Side-chain swaps in a minibinder against a bacterial catalase

The target, a catalase from the Terrabacteria group or possibly one domain of it: MHLFKHLRTITRHHNKVMKYCFKCGLYKQGLFHDFSKLSRTEFFNGARFYLGTKSPHYAERQKKGYSEAWMHHKGRNKHHIEYWVDINMDTHKYEPVDMPNRYLAESICDRIAATEIYNGKNVKKEDALNYFYKEGKYLEMSQLTRERMEYLLKYYVIKGPKELFKFIKKNMRNLDTQIPMEVLDEGIIKE

The starting binder, 63 residues long: MLEEILEEIRAERVEFLGKRFLENDDDDEDDDEVLNEFMRKSPAWKRFAELYGDEEDLEMVSQ

Co-folded model of the target and the binder:
């Protein structure tokens, strides 16, 4: 069990996310980001299944067939795409719904911070976008959520972090505000 | 006891980091130094390291 290492790792990650959220004007969301990770369920499982280089949810799933910590986490954290699933009244199936803008923005901050932590000195601005494409092969999300996530991650690559955070602060703090998705010069994006 | 320490760390995060990031717009700040400073100034982090940390962990929070 790796109590100290786990707590330091989640603290390091939260500090980066809070910093980026604050630059986006998401003060409350940045401040309280991932507080459920200090709950009994999530903290003890995170410390027990600590890997250092991967989410402890992966090791917990391999051992138990599912991650209790992840089930607890996704149900309490609106910045995860998996939270935004509800029953469709026409199909009678659980299907993805549109992620509200301010939580989508927190998700972007979270993803950028995670790539910086996991990739260290070798991190590239394309890393979060490339991970999103890899994840998108198996993670269901609404078409609008997918388009907005891709746009913002491309925006980060093309215009850099300062311009991204200004864009988010101006356009994405409200739940249902449309995003002005201007054409981007994708010739800058590297693979 | 562990749950109480984690709740205190949660409260200390709000007070220490919330004010710091709201007032400081300097992009030159080293994220790892901010983390280390928070851990060193936090009574709850010091208690956590004393109870659950090894010798290297204790050195990290002491100075």
């Amino acid at each position: 069990m790796h109590l100290f290492k786990h707590l330091r790792t989640i603290t390091r990650h939260h500090n980066k996310v809070m910093k980026y959220c604050f630059k986006c004007g998401l003060y409350k969301q940045g401040l309280f980001h991932d507080f459920s990770k200090l709950s009994r369920t999530e903290f003890f499982n995170g410390a027990r299944f600590y890997l250092g280089t991967k989410s402890p949810h992966y090791a917990e799933r391999q051992k138990k067939g599912y991650s209790e910590a992840w089930m607890h986490h996704k149900g309490r954290n609106k910045h995860h795409i998996e939270y935004w699933v509800d029953i469709n009244m026409d199909t009678h199936k659980y299907e993805p719904v549109d992620m509200p803008n301010r939580y989508l923005a927190e998700s972007i901050c979270d993803r950028i911070a995670a790539t910086e932590i996991y990739n260290g000195k070798n991190v590239k601005k394309e890393d979060a976008l490339n991970y999103f494409y890899k994840e998108g092969k198996y993670l269901e999300m609404s078409q609008l959520t997918r388009e907005r996530m891709e746009y913002l991650l491309k925006y980060y690559v093309i215009k850099g972090p300062k311009e991204l955070f200004k864009f988010i602060k101006k356009n994405m703090r409200n739940l249902d505000t449309q995003i002005p998705m201007e054409v981007l010069d994708e010739g800058i994006i590297k693979e | 006891m562990l749950e109480e320490i984690l709740e205190e760390i949660r409260a200390e995060r709000v007070e220490f980091l919330g004010k710091r990031f709201l007032e400081n717009d300097d992009d030159d700040e080293d994220d790892d130094e901010v983390l280390n400073e928070f851990m060193r100034k936090s009574p709850a982090w010091k208690r956590f390291a004393e109870l659950y940390g090894d010798e290297e962990d204790l050195e990290m929070v002491s100075q």

The site was helical and lay mostly near the target's N-terminus. It combined hydrophobic side chains, including L3, F4, L7, M18, F22, F35, L38 and F43, with basic ones such as K5, R8, R12, K19 and K23. All structures and binding changes here came from prediction, with nothing measured in the lab. Each variant was built on, and compared with, the best design so far, called the baseline.

The first variant paired F38->P with V61->I. In the binder, F38 of helix 2 had rested against target T11, and V61 of helix 4 against target F4. Predicted affinity fell sharply. P38 made no lasting contact and I61 only grazed F4. Proline lacks a backbone NH and may have disturbed helix 2, though the two swaps were not separated.

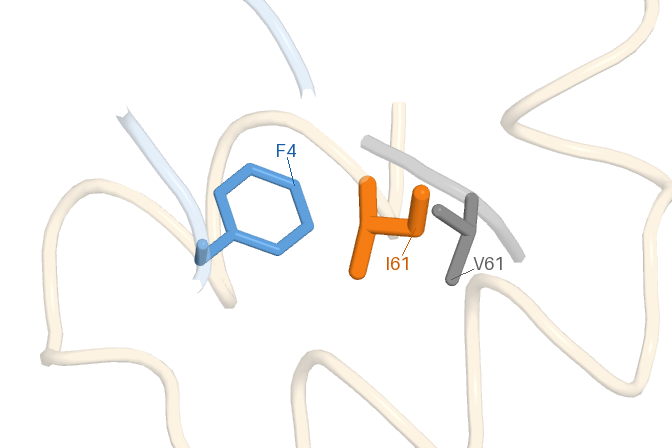
V61->I beside target F4, with the old side chain gray, the new one orange and target residues blue. In every panel, a dashed line is a polar contact in that particular model; the text counts only contacts that most of the models share.

Next came L22->E and F48->S. Binder L22 had touched target F22 and Y27, while F48, in helix 3, sat among target L3, F4, L7 and F43. Predicted affinity fell steeply, and the binder could not be placed reliably. Both swaps put polar groups against hydrophobic surface, so either could have been responsible.

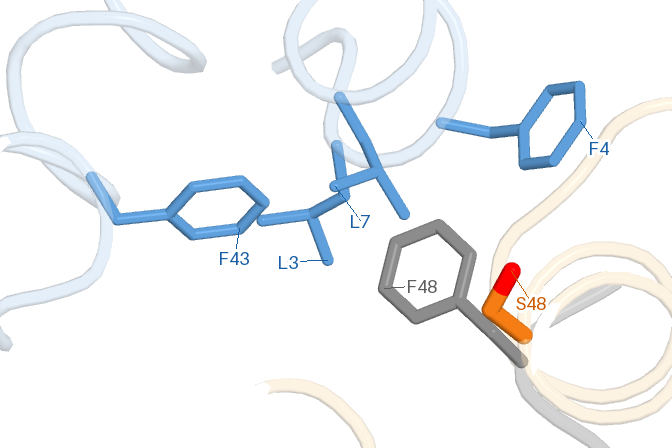
F48->S with target L3, F4, L7 and F43.

L2->N, V14->M and G18->Q were tried together. Binder L2 had contacted target F43 and F44. In helix 1, V14 had just brushed target L31, F32 and F35, and G18 had skimmed M18, F22 and L31. Predicted affinity rose, and all three swaps entered the baseline. M14 now lay against L31, F32 and F35, and Q18 against L31. N2 made no persistent contact, but binder M1 settled onto target L3 and F44. Methionine probably reached a hydrophobic patch that valine was too short to fill, although its share of the gain was not isolated.

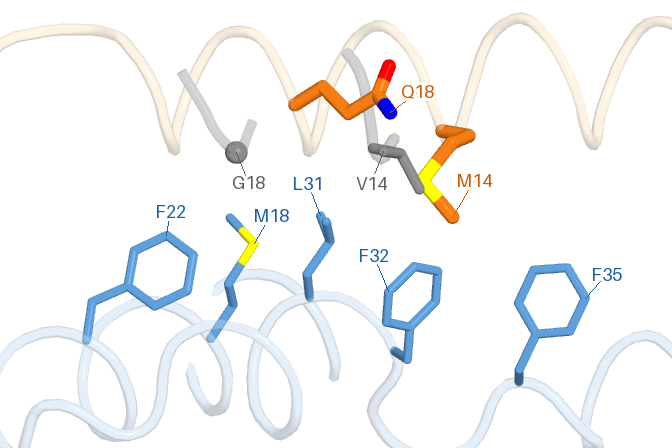
V14->M and G18->Q with target M18, F22, L31, F32 and F35.

The following variant carried M1->R, E56->T and D57->A. Binder M1 had covered target L3 and F44. E56 and D57, in helix 4, had both formed salt bridges to target K5, and D57 also touched F4. The result was a large fall in predicted affinity, with no dependable binding geometry. Removing acids beside K5 and putting a charge on a hydrophobic patch were both plausible costs.

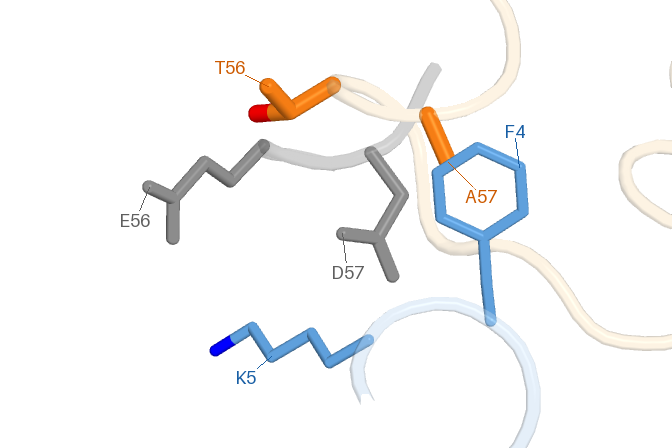
D57->A and E56->T with target F4 and K5.

A49->R and G53->S changed two small binder residues near target F4. A49 had sat against the ring, and G53, in the adjoining loop, had only brushed it. Predicted affinity fell a long way, leaving the docking uncertain. There may have been no room for arginine there, or the loop may have needed glycine's backbone freedom.

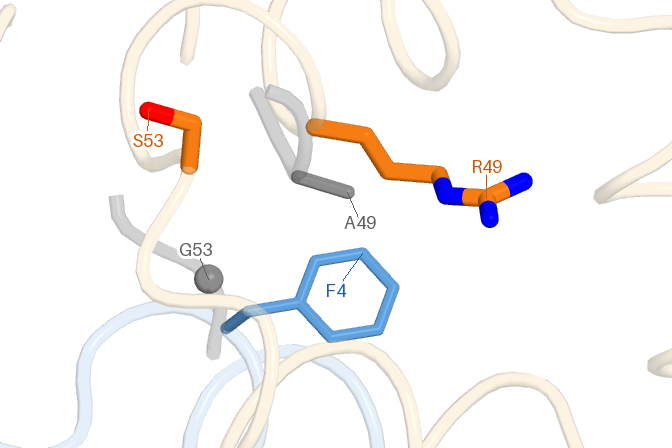
A49->R and G53->S near target F4, with the variant overlaid on the earlier design's pose.

R10->Q was combined with E29->R. Binder R10 had leaned on target L38 and hydrogen-bonded to its backbone, whereas E29, in a loop, had no consistent partner. Predicted affinity fell heavily, and no trustworthy complex emerged. Glutamine may have fitted poorly, or the charge reversal at 29 may have been unwelcome near a basic surface.

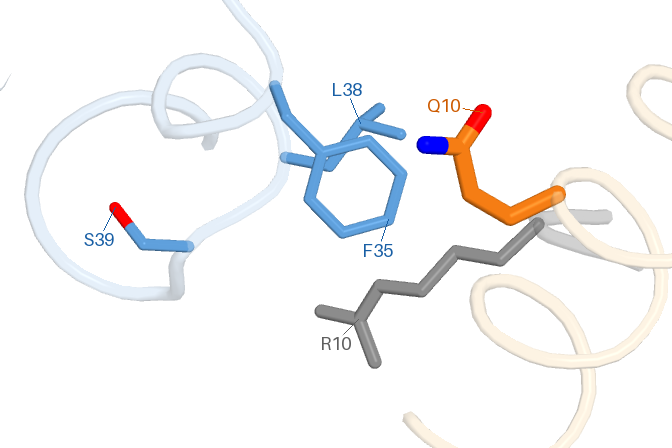
R10->Q by target F35, L38 and S39, with the variant superposed on the earlier design's pose.

Another variant brought in D31->W, F48->Y and E56->W. Binder D31 and E56 had paired with target K19 and K5, respectively, and F48 had occupied the L3, F4, L7 and F43 cluster. Predicted affinity fell far below the baseline, and the binder's position was unresolved. Tryptophan could replace neither salt bridge, and tyrosine's hydroxyl may have been hard to accommodate among hydrophobic neighbors.

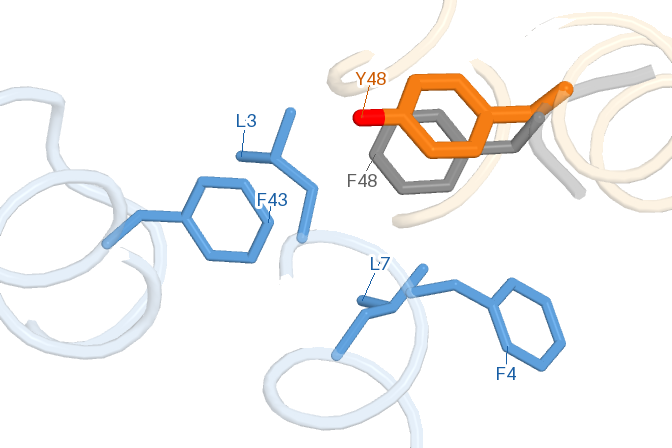
F48->Y among target L3, F4, L7 and F43, with the variant overlaid on the earlier design's pose.

D31->Y and D54->T each replaced a binder aspartate, the first bridged to target K19 from helix 2 and the second to K5 from a loop. Predicted affinity fell markedly, with no credible placement. Losing charge pairs in two parts of the site was a likely explanation.

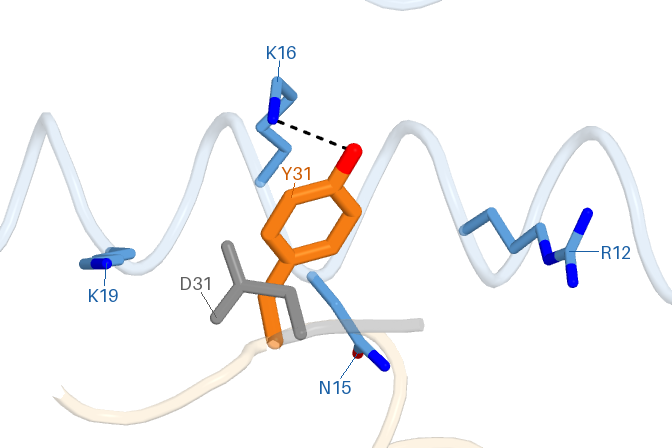
D31->Y with target R12, N15, K16 and K19.

Then came D25->E, D27->L and Y52->E. In the binder's acidic loop, D25 had grazed target K19 and D27 had paired with K23. Y52, in helix 3, had lain on target L3. Predicted affinity fell by a wide margin, and the complex was poorly defined. Trading an acid for leucine beside a lysine, and a ring for an acid beside a leucine, presumably mismatched both spots.

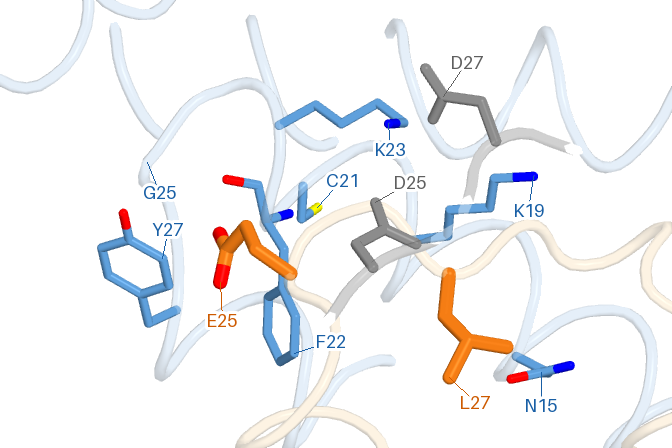
D27->L and D25->E near target K19, F22, K23 and Y27, with the variant superposed on the earlier design's pose.

R10->M and L35->F altered the binder's contact with target L38 and its helix 2 contact with target T11 and R12. Predicted affinity fell greatly, and no reliable arrangement was found. Methionine could not make arginine's hydrogen bond, and phenylalanine may have crowded the target helix, but neither effect was tested alone.

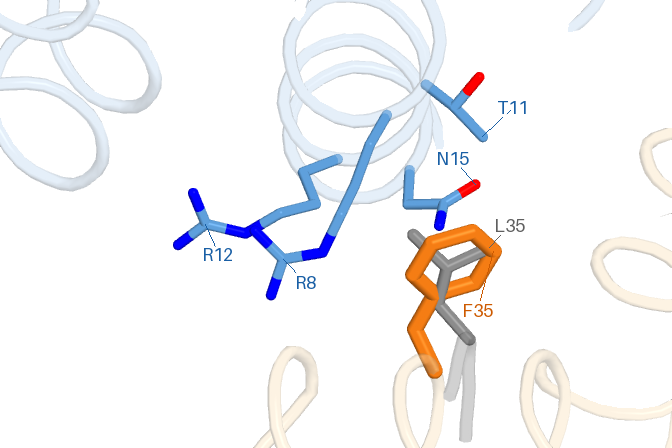
L35->F with target R8, T11, R12 and N15.

R13->Q, E56->K and M60->K went in together. Binder R13 had hydrogen-bonded to target T11, H14 and the I10 backbone, and also touched L38. E56 had paired with target K5, and M60 had rested on R8. Predicted affinity was essentially unchanged, so the baseline stayed. Q13 lay against T11 and H14 and hydrogen-bonded to H14 and N15, while neither lysine engaged the target. Glutamine seemed a workable polar substitute, and the E56 and M60 contacts looked dispensable, unless gains and losses had cancelled.

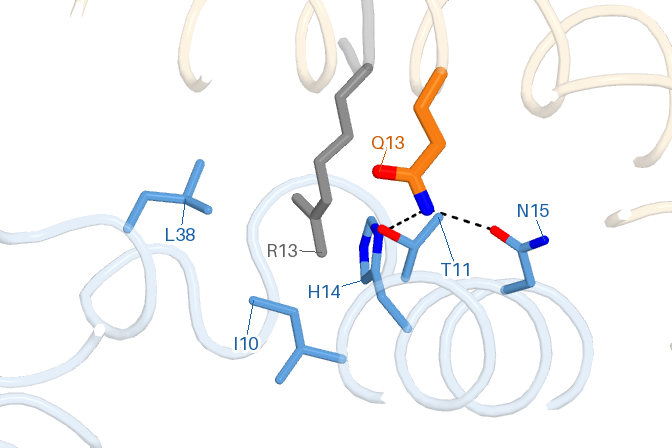
R13->Q with target I10, T11, H14, N15 and L38.

D32->E and D57->N followed. Binder D32 had formed a salt bridge with target R12, and D57 had bridged to K5 while touching F4. Predicted affinity fell sharply, without a settled binding mode. Conservative as the swaps looked, one lengthened an acid and the other removed a charge, and either might have upset a close pairing.

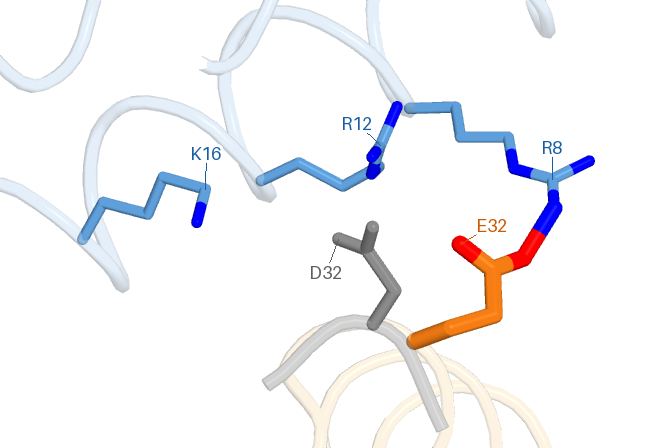
D32->E with target R8, R12 and K16.

N36->R and Y52->H replaced a binder residue hydrogen-bonded to target R8 and the ring lying on target L3. Predicted affinity fell substantially. H52 still touched L3, but R36 found no stable partner, and binder M1 left L3 and F44. An arginine near R8 may have been repelled, and histidine probably gave L3 a less hydrophobic cover.

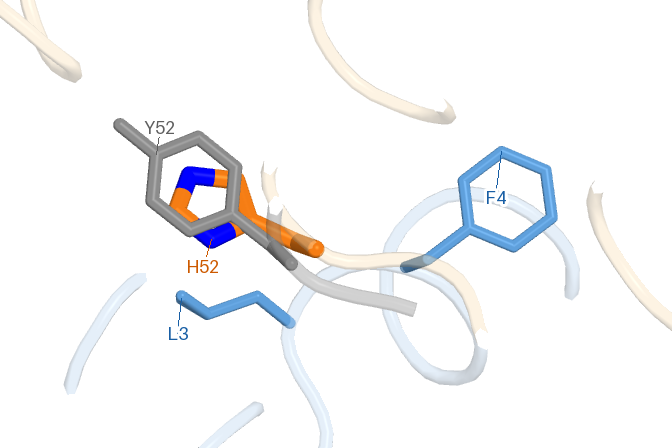
Y52->H with target L3 and F4.

D25->E was next paired with D57->V. Binder D25 had been in glancing contact with target K19, and D57 had engaged F4 and K5. Predicted affinity again fell steeply, and the docking was unreliable. Alanine, asparagine and valine at 57 had now all accompanied large losses, suggesting that its charge mattered, although each came with other swaps.

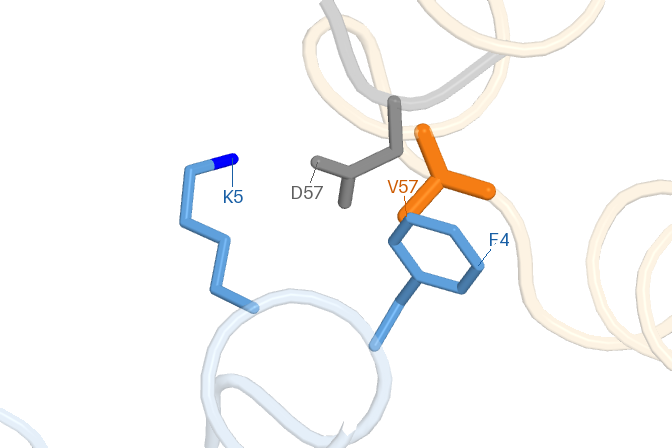
D57->V beside target F4 and K5, with the variant overlaid on the earlier design's pose.

R10->N came with Q18->G, a return to the starting residue. Binder R10 had held target L38 through side-chain contact and a backbone hydrogen bond, and Q18 had touched L31. Predicted affinity rose, and both swaps were carried forward. N10 sat against F35 and L38 without that hydrogen bond, G18 only skimmed M18 and F22, and binder M1 and L6 gained contact with target F43 and L7, respectively. Shorter side chains may have let helix 1 seat better. Arginine was evidently not required at 10, so the losses with glutamine and methionine could have come from their companion swaps.

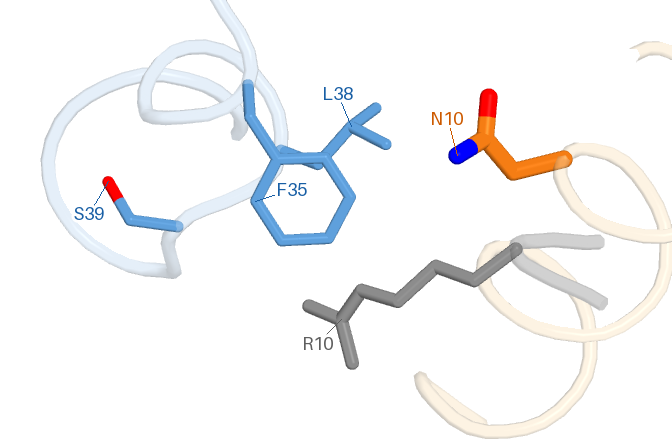
R10->N with target F35, L38 and S39.

L17->F was tried with M39->Q. Binder L17, in helix 1, had contacted target N15 and M18, and M39, in helix 2, had lain along target R8. Predicted affinity rose, and this variant became the baseline. F17 kept the same partners, while Q39 only brushed F4 and R8. Binder I9 and M14 regained target L7 and F32, respectively, and R13 shifted its hydrogen bonding from H14 and N15 to T11. The broader ring may have covered M18 better, but the contacts did not clearly explain the gain.

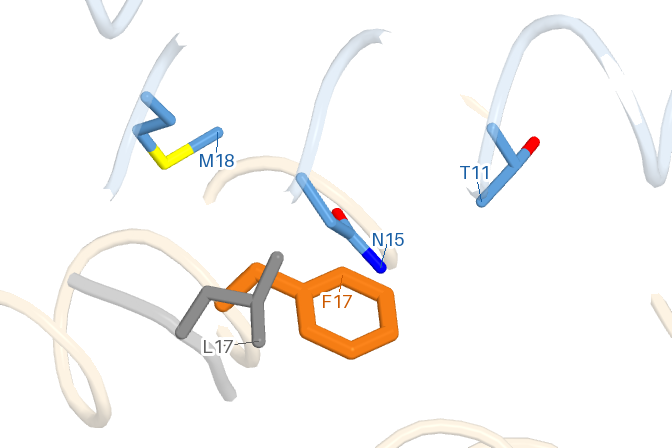
L17->F with target T11, N15 and M18.

That last baseline was the best design overall. It carried L2->N, R10->N, V14->M, L17->F and M39->Q, and had a confidently modelled interface with predicted affinity far above the start.

Its sequence: MNEEILEEINAERMEFFGKRFLENDDDDEDDDEVLNEFQRKSPAWKRFAELYGDEEDLEMVSQ

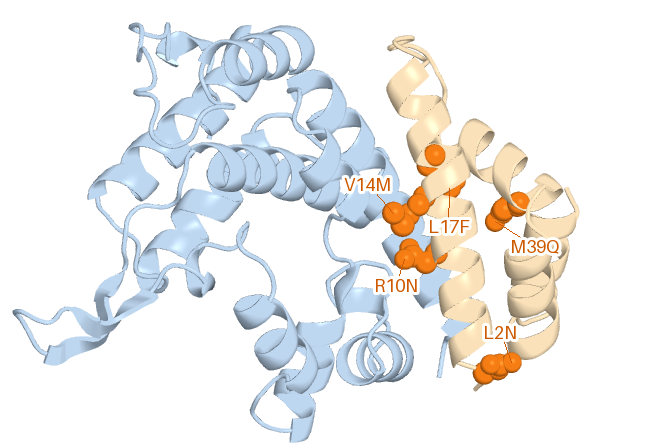
The whole final complex, with the target pale blue, the binder pale orange and side chains that differ from the start as orange spheres.

Taken together, the predictions favored hydrophobic cover on the target's nonpolar patches and acids opposite its basic residues. Binder W45, F48 and Y52, helped by M1 and a small A49, covered the cluster of target L3, F4, L7 and F43. Along helix 1, M14 reached target L31, F32 and F35, while F17, F21 and L22 covered the surface formed by M18, F22 and Y27. A compact asparagine suited binder position 10, and arginine or glutamine served at 13. Binder D25 and D27 met target K23, D31 met K16 and K19, D32 met R12, and D54 and D57 met K5.

The predictions disfavored variants that neutralized those aspartates, put polar groups at 22, 48 or 52, enlarged 35 or 49, added arginine at 29 or 36, or placed proline in helix 2, while positions 56 and 60 appeared more tolerant. Because every variant combined swaps, these preferences remained inferences about individual positions.